# Mutations in a minibinder directed at a folate-pathway pyrophosphokinase

The target was 2-amino-4-hydroxy-6-hydroxymethyldihydropteridine pyrophosphokinase from Pseudomonadota, an enzyme of bacterial folate synthesis. The site lay mainly in its C-terminal portion, where helices, loops and strands presented a mix of nonpolar and acidic side chains.

Target sequence: MSTRSSESSANRAFSRVWIGLGGNIGDVRGSMRQAVADITALPDTRFEAASSLYRTKPWGDADQDDFLNACIRIATRLEPLQLLAELKRIEDHLKRRKTRRWGPRTIDLDIVVFEGVEGEWEGLTLPHPRAAERIFVIMPLCDLDPQLEIGGKPVSVQLQALIEKGGESEIELEEAGATWAGQDTSV

Starting binder sequence: QKYTDSEILLLNAKAYRKMKKTGDPEEFLKIAEKALKEVPKNSPTYKIMMKRYLKVYKEYEKRKKQ

Folding the sequences together gives this model.
Amino acid sequence: MSTRSSESSANRAFSRVWIGLGGNIGDVRGSMRQAVADITALPDTRFEAASSLYRTKPWGDADQDDFLNACIRIATRLEPLQLLAELKRIEDHLKRRKTRRWGPRTIDLDIVVFEGVEGEWEGLTLPHPRAAERIFVIMPLCDLDPQLEIGGKPVSVQLQALIEKGGESEIELEEAGATWAGQDTSV
Amino acid sequence: QKYTDSEILLLNAKAYRKMKKTGDPEEFLKIAEKALKEVPKNSPTYKIMMKRYLKVYKEYEKRKKQ
Repeated sequence: MSTRSSESSANRAFSRVWIGLGGNIGDVRGSMRQAVADITALPDTRFEAASSLYRTKPWGDADQDDFLNACIRIATRLEPLQLLAELKRIEDHLKRRKTRRWGPRTIDLDIVVFEGVEGEWEGLTLPHPRAAERIFVIMPLCDLDPQLEIGGKPVSVQLQALIEKGGESEIELEEAGATWAGQDTSV
Repeated sequence: QKYTDSEILLLNAKAYRKMKKTGDPEEFLKIAEKALKEVPKNSPTYKIMMKRYLKVYKEYEKRKKQ
């Protein structure tokens, strides 16, 4: 087997990437923990930090399972589209491992911010175009990096705006700290 | 475990919402005073929470004169 595939990644610098995780069906905590492990195992990729874990209610349906949401920060030499492909592969793998009994995905993995990268590609827009509208994205990002900018504004300012609109009623702190992620995080 | 600034802001906002429903400012003021001590004074979180605190505190002081 050739070992040359790793040589091309060795020439790129690490970039920080913020990845959103969410799900509401099945063993969501288990799926999120496994997703972090799978992401951490990617080539040229290191886990750096995880947010706290948040719970949100589905729109207009008090009987539906709540969503769990969080964010991680990684460092990677993978390019944005390479990382996206890996995240989609992880989503598909976790979906098959968990169950066949229902329609919604067991977990969603989204690239929210890729350090130094702005643009649109087929299937990917960076920063994520709707992140600033979503408290379940902004809140975990603020745990990690309150000064991180989306659309030229720090996420701390974005959170401020969402709370002024009453967004705090849509989200609960489910678990403080990064223990849900299953990684060694000394923050 | 310690809460982040954003988590403290969320908890403060929920206490404020509860106060608006119950009409009882004393619990909110107590929670807000603790929250303000846990967040750096130069942070955006501190500024938001301090603005709310002062607004509620001024209204509370007015009601005590009734």

The 66-residue binder met the site chiefly through its first helix and the preceding loop, with a smaller contribution from its third helix. All structures and binding effects reported here were computed, not measured. Each variant was made from, and compared with, the best design so far, termed the template.

## L to D at position 9, I to E at position 48

The D9/E48 variant was predicted to bind less strongly than the starting template. Binder L9 had rested against target L159 and I163, and binder I48 against target Q160. The variant could not be placed reliably. Putting carboxylates in place of nonpolar contacts, near an already acidic surface, may have been costly.

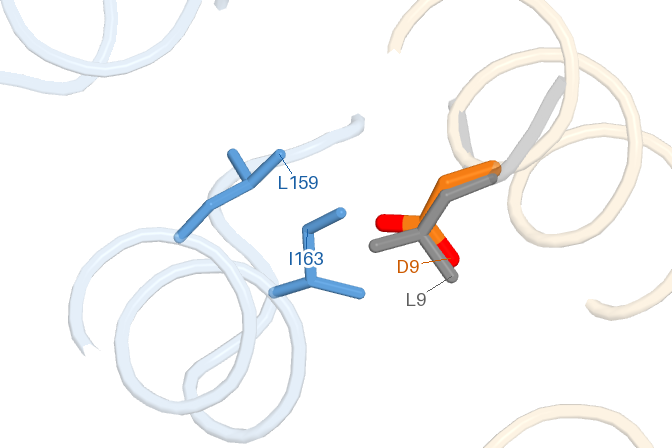
L to D at binder position 9, overlaid on the earlier pose near target L159 and I163, with the old side chain gray, the new one orange and target residues blue. Here and below, any dashes link polar atoms that lie close in one sampled model; the description keeps to bonds found in a majority of the models.

## L to H at position 10, A to T at position 13

Together, H10 and T13 made for a worse predicted binder. Binder L10 had sat among target M139, E168 and I171, and binder A13 against target I163 and E168. No dependable binding mode emerged. Polar groups may have suited these close contacts poorly.

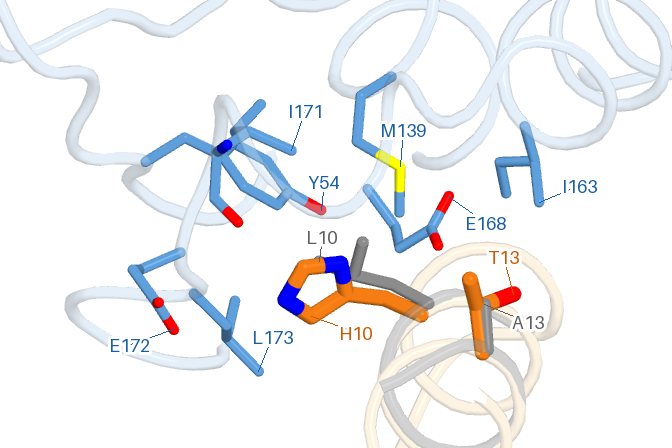
L to H at position 10 and A to T at position 13, overlaid on the earlier pose near target M139, I163, E168 and I171.

## T to S at position 4, L to I at position 10, A to M at position 13

The modelled binding of this variant was inferior to the template's, and its position was uncertain. Binder T4 had touched and hydrogen-bonded to target D143. Serine kept the hydroxyl but lacked the methyl, while isoleucine reshaped position 10 and methionine enlarged position 13. Any of these could have disturbed the fit.

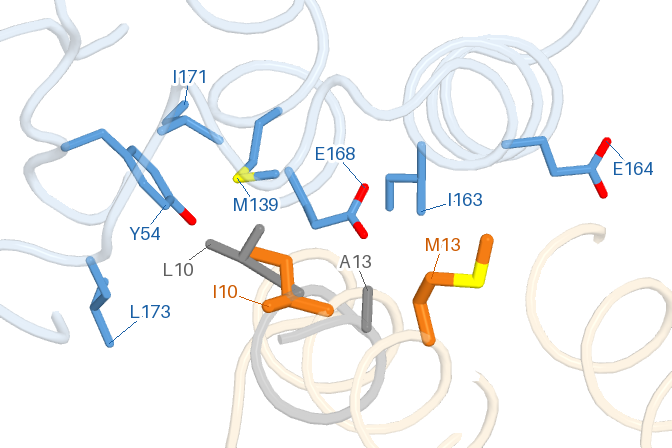
L to I at position 10 and A to M at position 13, with target M139, I163, E168 and I171.

## L to M at position 10, P to R at position 44

In the model, M10 with R44 appeared to leave the binder worse at binding, without a well-defined placement. Methionine offered target M139 and I171 a more flexible partner than leucine. Binder P44 had only grazed target S156, but its rigid ring may have helped shape the third helix.

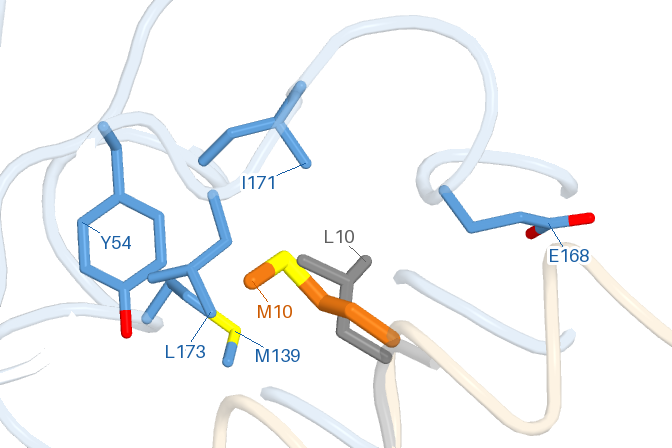
L to M at position 10, overlaid on the earlier pose near target M139, E168 and I171.

## L to V at position 9, L to I at position 10, R to S at position 52

This variant was expected to bind less avidly than the template, and its orientation was unresolved. Binder L9 and L10 both became beta-branched residues, and binder R52, which had brushed target I163, was shortened. Nonpolar character at positions 9 and 10 was evidently insufficient in this combination.

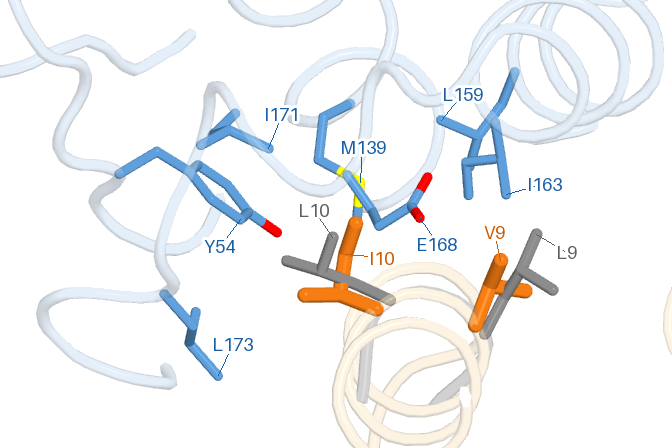
L to V at position 9 and L to I at position 10, overlaid on the earlier pose near target M139, L159, I163 and I171.

## S to T at position 6, K to R at position 14

The T6/R14 pair was predicted to be unfavorable for binding and gave no reliable complex. Binder S6 had touched target M139 and C142 and hydrogen-bonded to D143. Binder K14 had hydrogen-bonded to the backbone of target E168 and I171 and formed a salt bridge with E172. Both mutations preserved chemical character, suggesting that added bulk or altered geometry mattered at one or both positions.

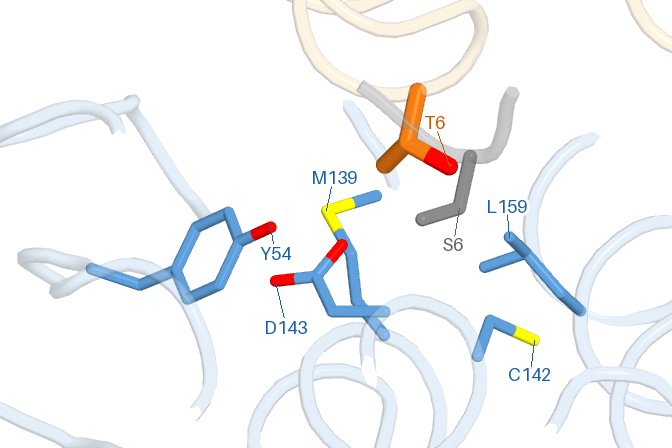
S to T at position 6, with target M139, C142 and D143.

## K to A at position 30

The A30 variant was predicted to bind more strongly, and it became the template. Neither residue at this second-helix position made sustained contact with the target. Elsewhere, binder E7 replaced S6 against target M139. The contacts did not explain the gain, although alanine's preference for helices may have contributed.

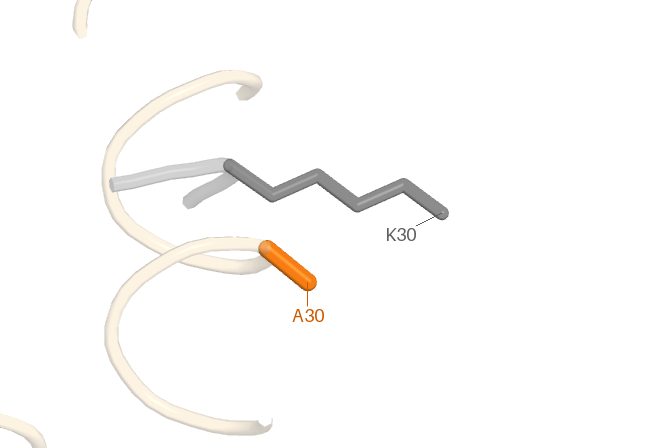
K to A at position 30, with no target residue close enough to be drawn.

## I to L at position 48

L48 made for a much worse predicted binder. Binder I48 had lain against target Q160, whereas the leucine variant could not be positioned with confidence. Because the two side chains are isomers, the loss pointed to shape, either at the interface or within the binder.

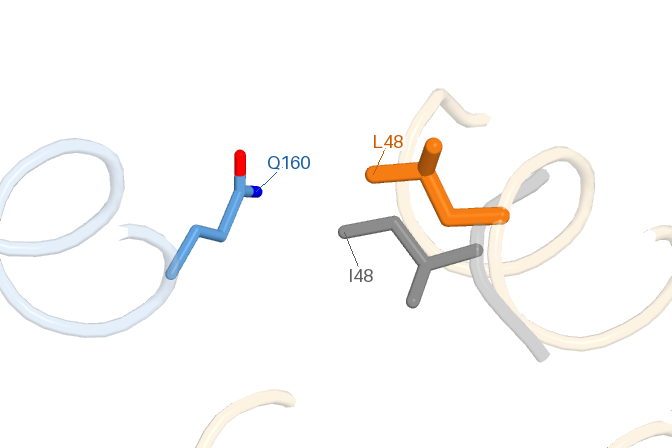
I to L at position 48, overlaid on the earlier pose near target Q160.

## L to R at position 9, I to V at position 48

The computed binding of the R9/V48 variant was far inferior to the template's, with no trustworthy placement. Arginine put a long, charged side chain where leucine had met target I163. Valine kept the branching of binder I48 but offered less surface to target Q160. Their effects could not be separated.

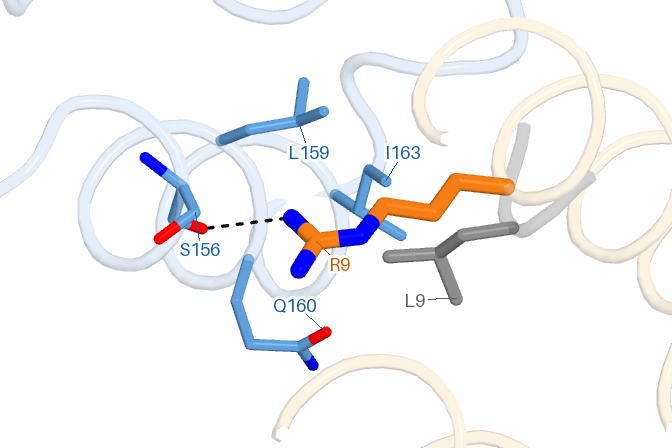
L to R at position 9, with target S156, L159, Q160 and I163.

## S to A at position 6, N to V at position 12

In the model, A6 with V12 appeared to improve binding, and both were carried forward. Binder A6 kept serine's contact with target C142, so a hydroxyl seemed dispensable there. Position 12 had no lasting target contact before or after, and binder E7 lost touch with target M139. Both mutations reduced polarity, but the contacts offered no clear cause for the gain.

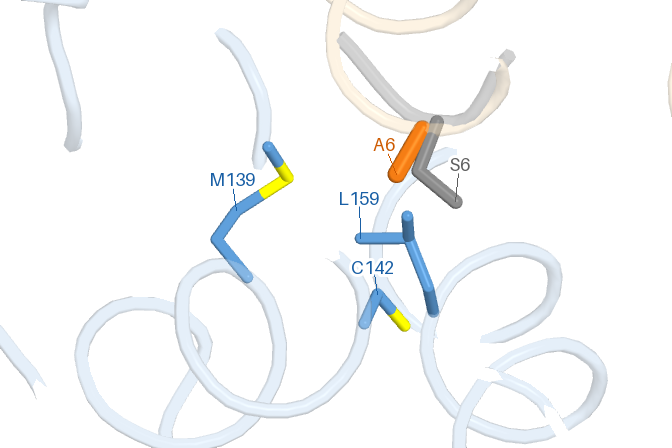
S to A at position 6, with target M139, C142 and L159.

## A to G at position 6, E to A at position 7, N to S at position 42

This variant was expected to bind less avidly than the template. Binder G6 exchanged alanine's contact with target C142 for a backbone hydrogen bond to D143. Binder E7 had hydrogen-bonded to target S52 and Y54 while sitting near the like-charged D143. A7 instead touched target L173 and made backbone hydrogen bonds to Y54 and D143. Binder S42 newly grazed target Q147. Glycine's helix-weakening tendency may have outweighed the new contacts.

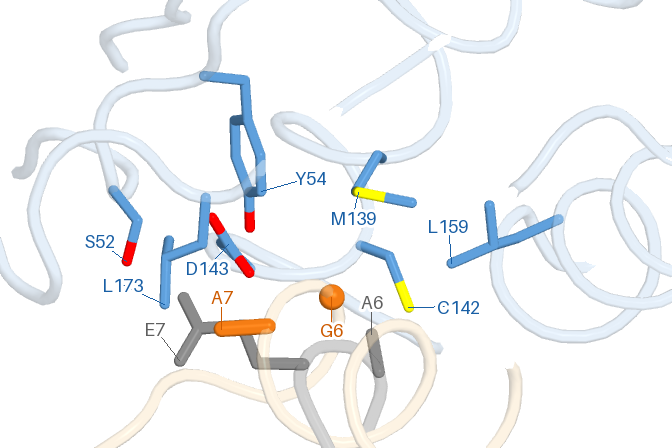
A to G at position 6 and E to A at position 7, with target S52, Y54, C142, D143 and L173.

## K to E at position 18, T to L at position 45, K to E at position 55

This combination was predicted to be favorable for binding and became the template. Binder T45 had scarcely reached target Q160, whereas L45 settled against target S156 and L159. Positions 18 and 55 made no persistent target contact in either form. The added nonpolar contact was a plausible cause, but the charge reversals could also have contributed.

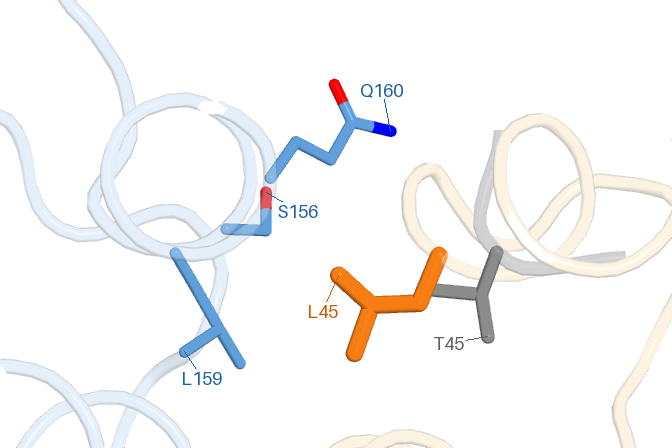
T to L at position 45, with target S156, L159 and Q160.

## Y to I at position 3, L to F at position 9

The I3/F9 variant was predicted to bind far less strongly. Binder Y3 had covered target L173 and A176, but isoleucine only brushed A176. Binder F9 kept target L159 and I163 and added Q160. However, binder L45 lost target L159, and binder I48 and R52 lost their interactions with target I163. The larger ring at position 9 may have displaced the third helix.

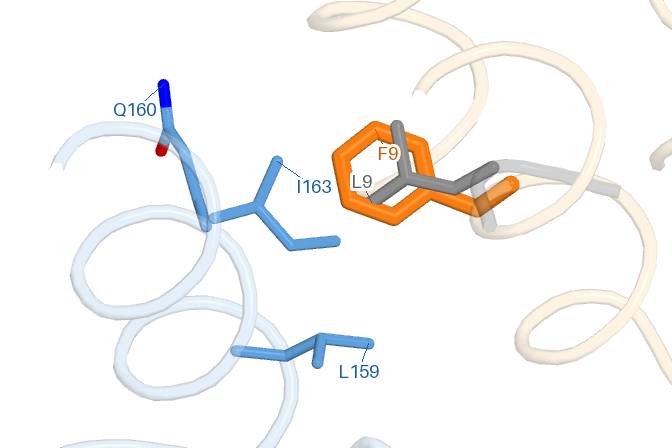
L to F at position 9, with target L159, Q160 and I163.

## R to E at position 17, P to Y at position 25, K to E at position 34

These mutations made for a much worse predicted binder. Binder R17 had lain against target S169, whereas E17 pressed a negative charge against target E168. Positions 25 and 34 remained without stable target contacts, and binder A6, L45 and I48 lost nonpolar ones. Repulsion was a likely contributor, although effects on the binder's fold could not be excluded.

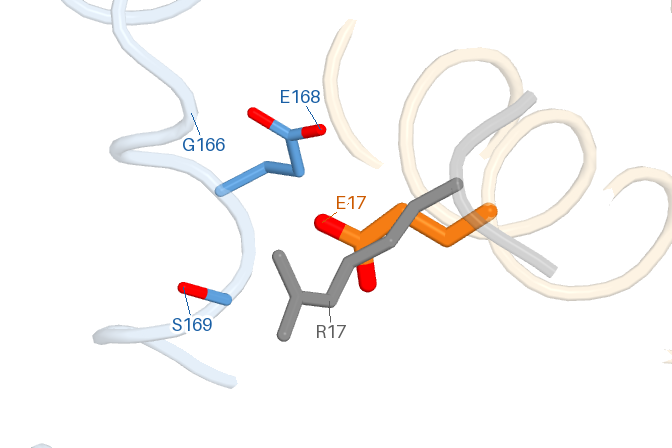
R to E at position 17, with target G166, E168 and S169.

## E to A at position 7, L to V at position 9

The modelled binding of the A7/V9 variant was superior, and it became the template. Binder A7 gave up glutamate's hydrogen bonds to target S52 and Y54, removed the like charge beside D143 and touched L173. Binder V9 only skimmed target L159 and I163. Binder A6 gained target D143 but lost M139, binder L10 gained target Y54 and E172, and binder L45 left target S156 and L159.

Relieved repulsion and smaller side chains may have let the first helix settle differently. Each mutation had appeared earlier in a poorer variant, so the accompanying changes evidently mattered.

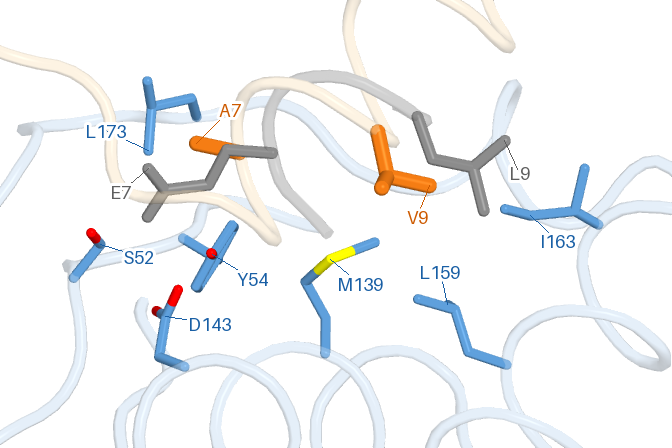
E to A at position 7 and L to V at position 9, with target S52, Y54, D143, L159, I163 and L173.

## A to L at position 7

In the model, L7 appeared to leave binding no better or worse, and the template kept alanine. Both residues touched target L173. New contacts, including binder A6 with target M139, came with losses, including binder L10 with target Y54. Extra bulk seemed tolerated but unrewarded.

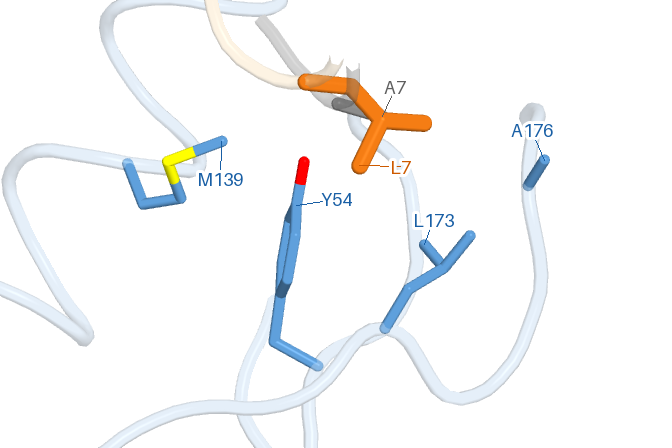
A to L at position 7, with target Y54, M139, L173 and A176.

## The final design and the target's preferences

The best design carried A6, A7, V9, V12, E18, A30, L45 and E55. It was predicted to bind far better than the starting binder, with a confidently modelled interface.

Final binder sequence: QKYTDAAIVLLVAKAYREMKKTGDPEEFLAIAEKALKEVPKNSPLYKIMMKRYLEVYKEYEKRKKQ

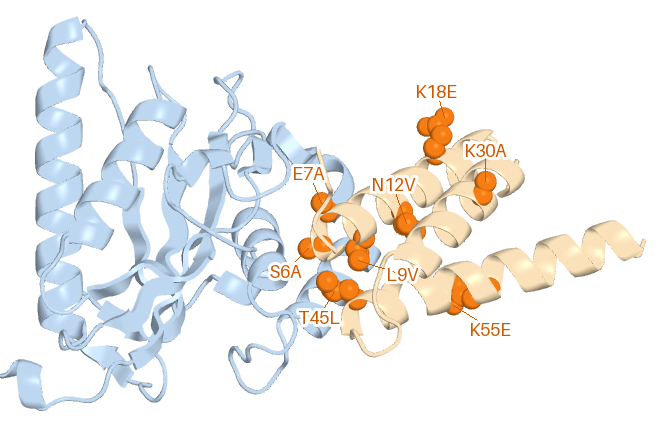
The final complex, with the target pale blue, the binder pale orange and side chains that differ from the start as orange spheres.

The predictions favored a first helix centered on binder L10, which met target Y54, M139, E168, I171 and E172. Every variant replacing it fared worse, though always with other mutations. Around it, they favored compact nonpolar residues: alanine at binder position 6 against target C142 and D143, alanine or leucine at 7 against L173, valine at 9, and alanine at 13 against I163 and E168.

Binder Y3 against target L173 and binder T4 hydrogen-bonded to D143 held one end of the interface. At the other, positive side chains matched the acidic surface: binder K14 paired with target E172 and the backbone of E168 and I171, and binder R17 with E168. In the third helix, binder P44 and L45 met the target loop around P146, and isoleucine was preferred at 48 against target Q160.

The clearest change to avoid was leucine at binder position 48. On evidence from combined mutations, the predictions also disfavored charged or aromatic residues at 9, glycine at 6, and acidic side chains beside target D143 or E168.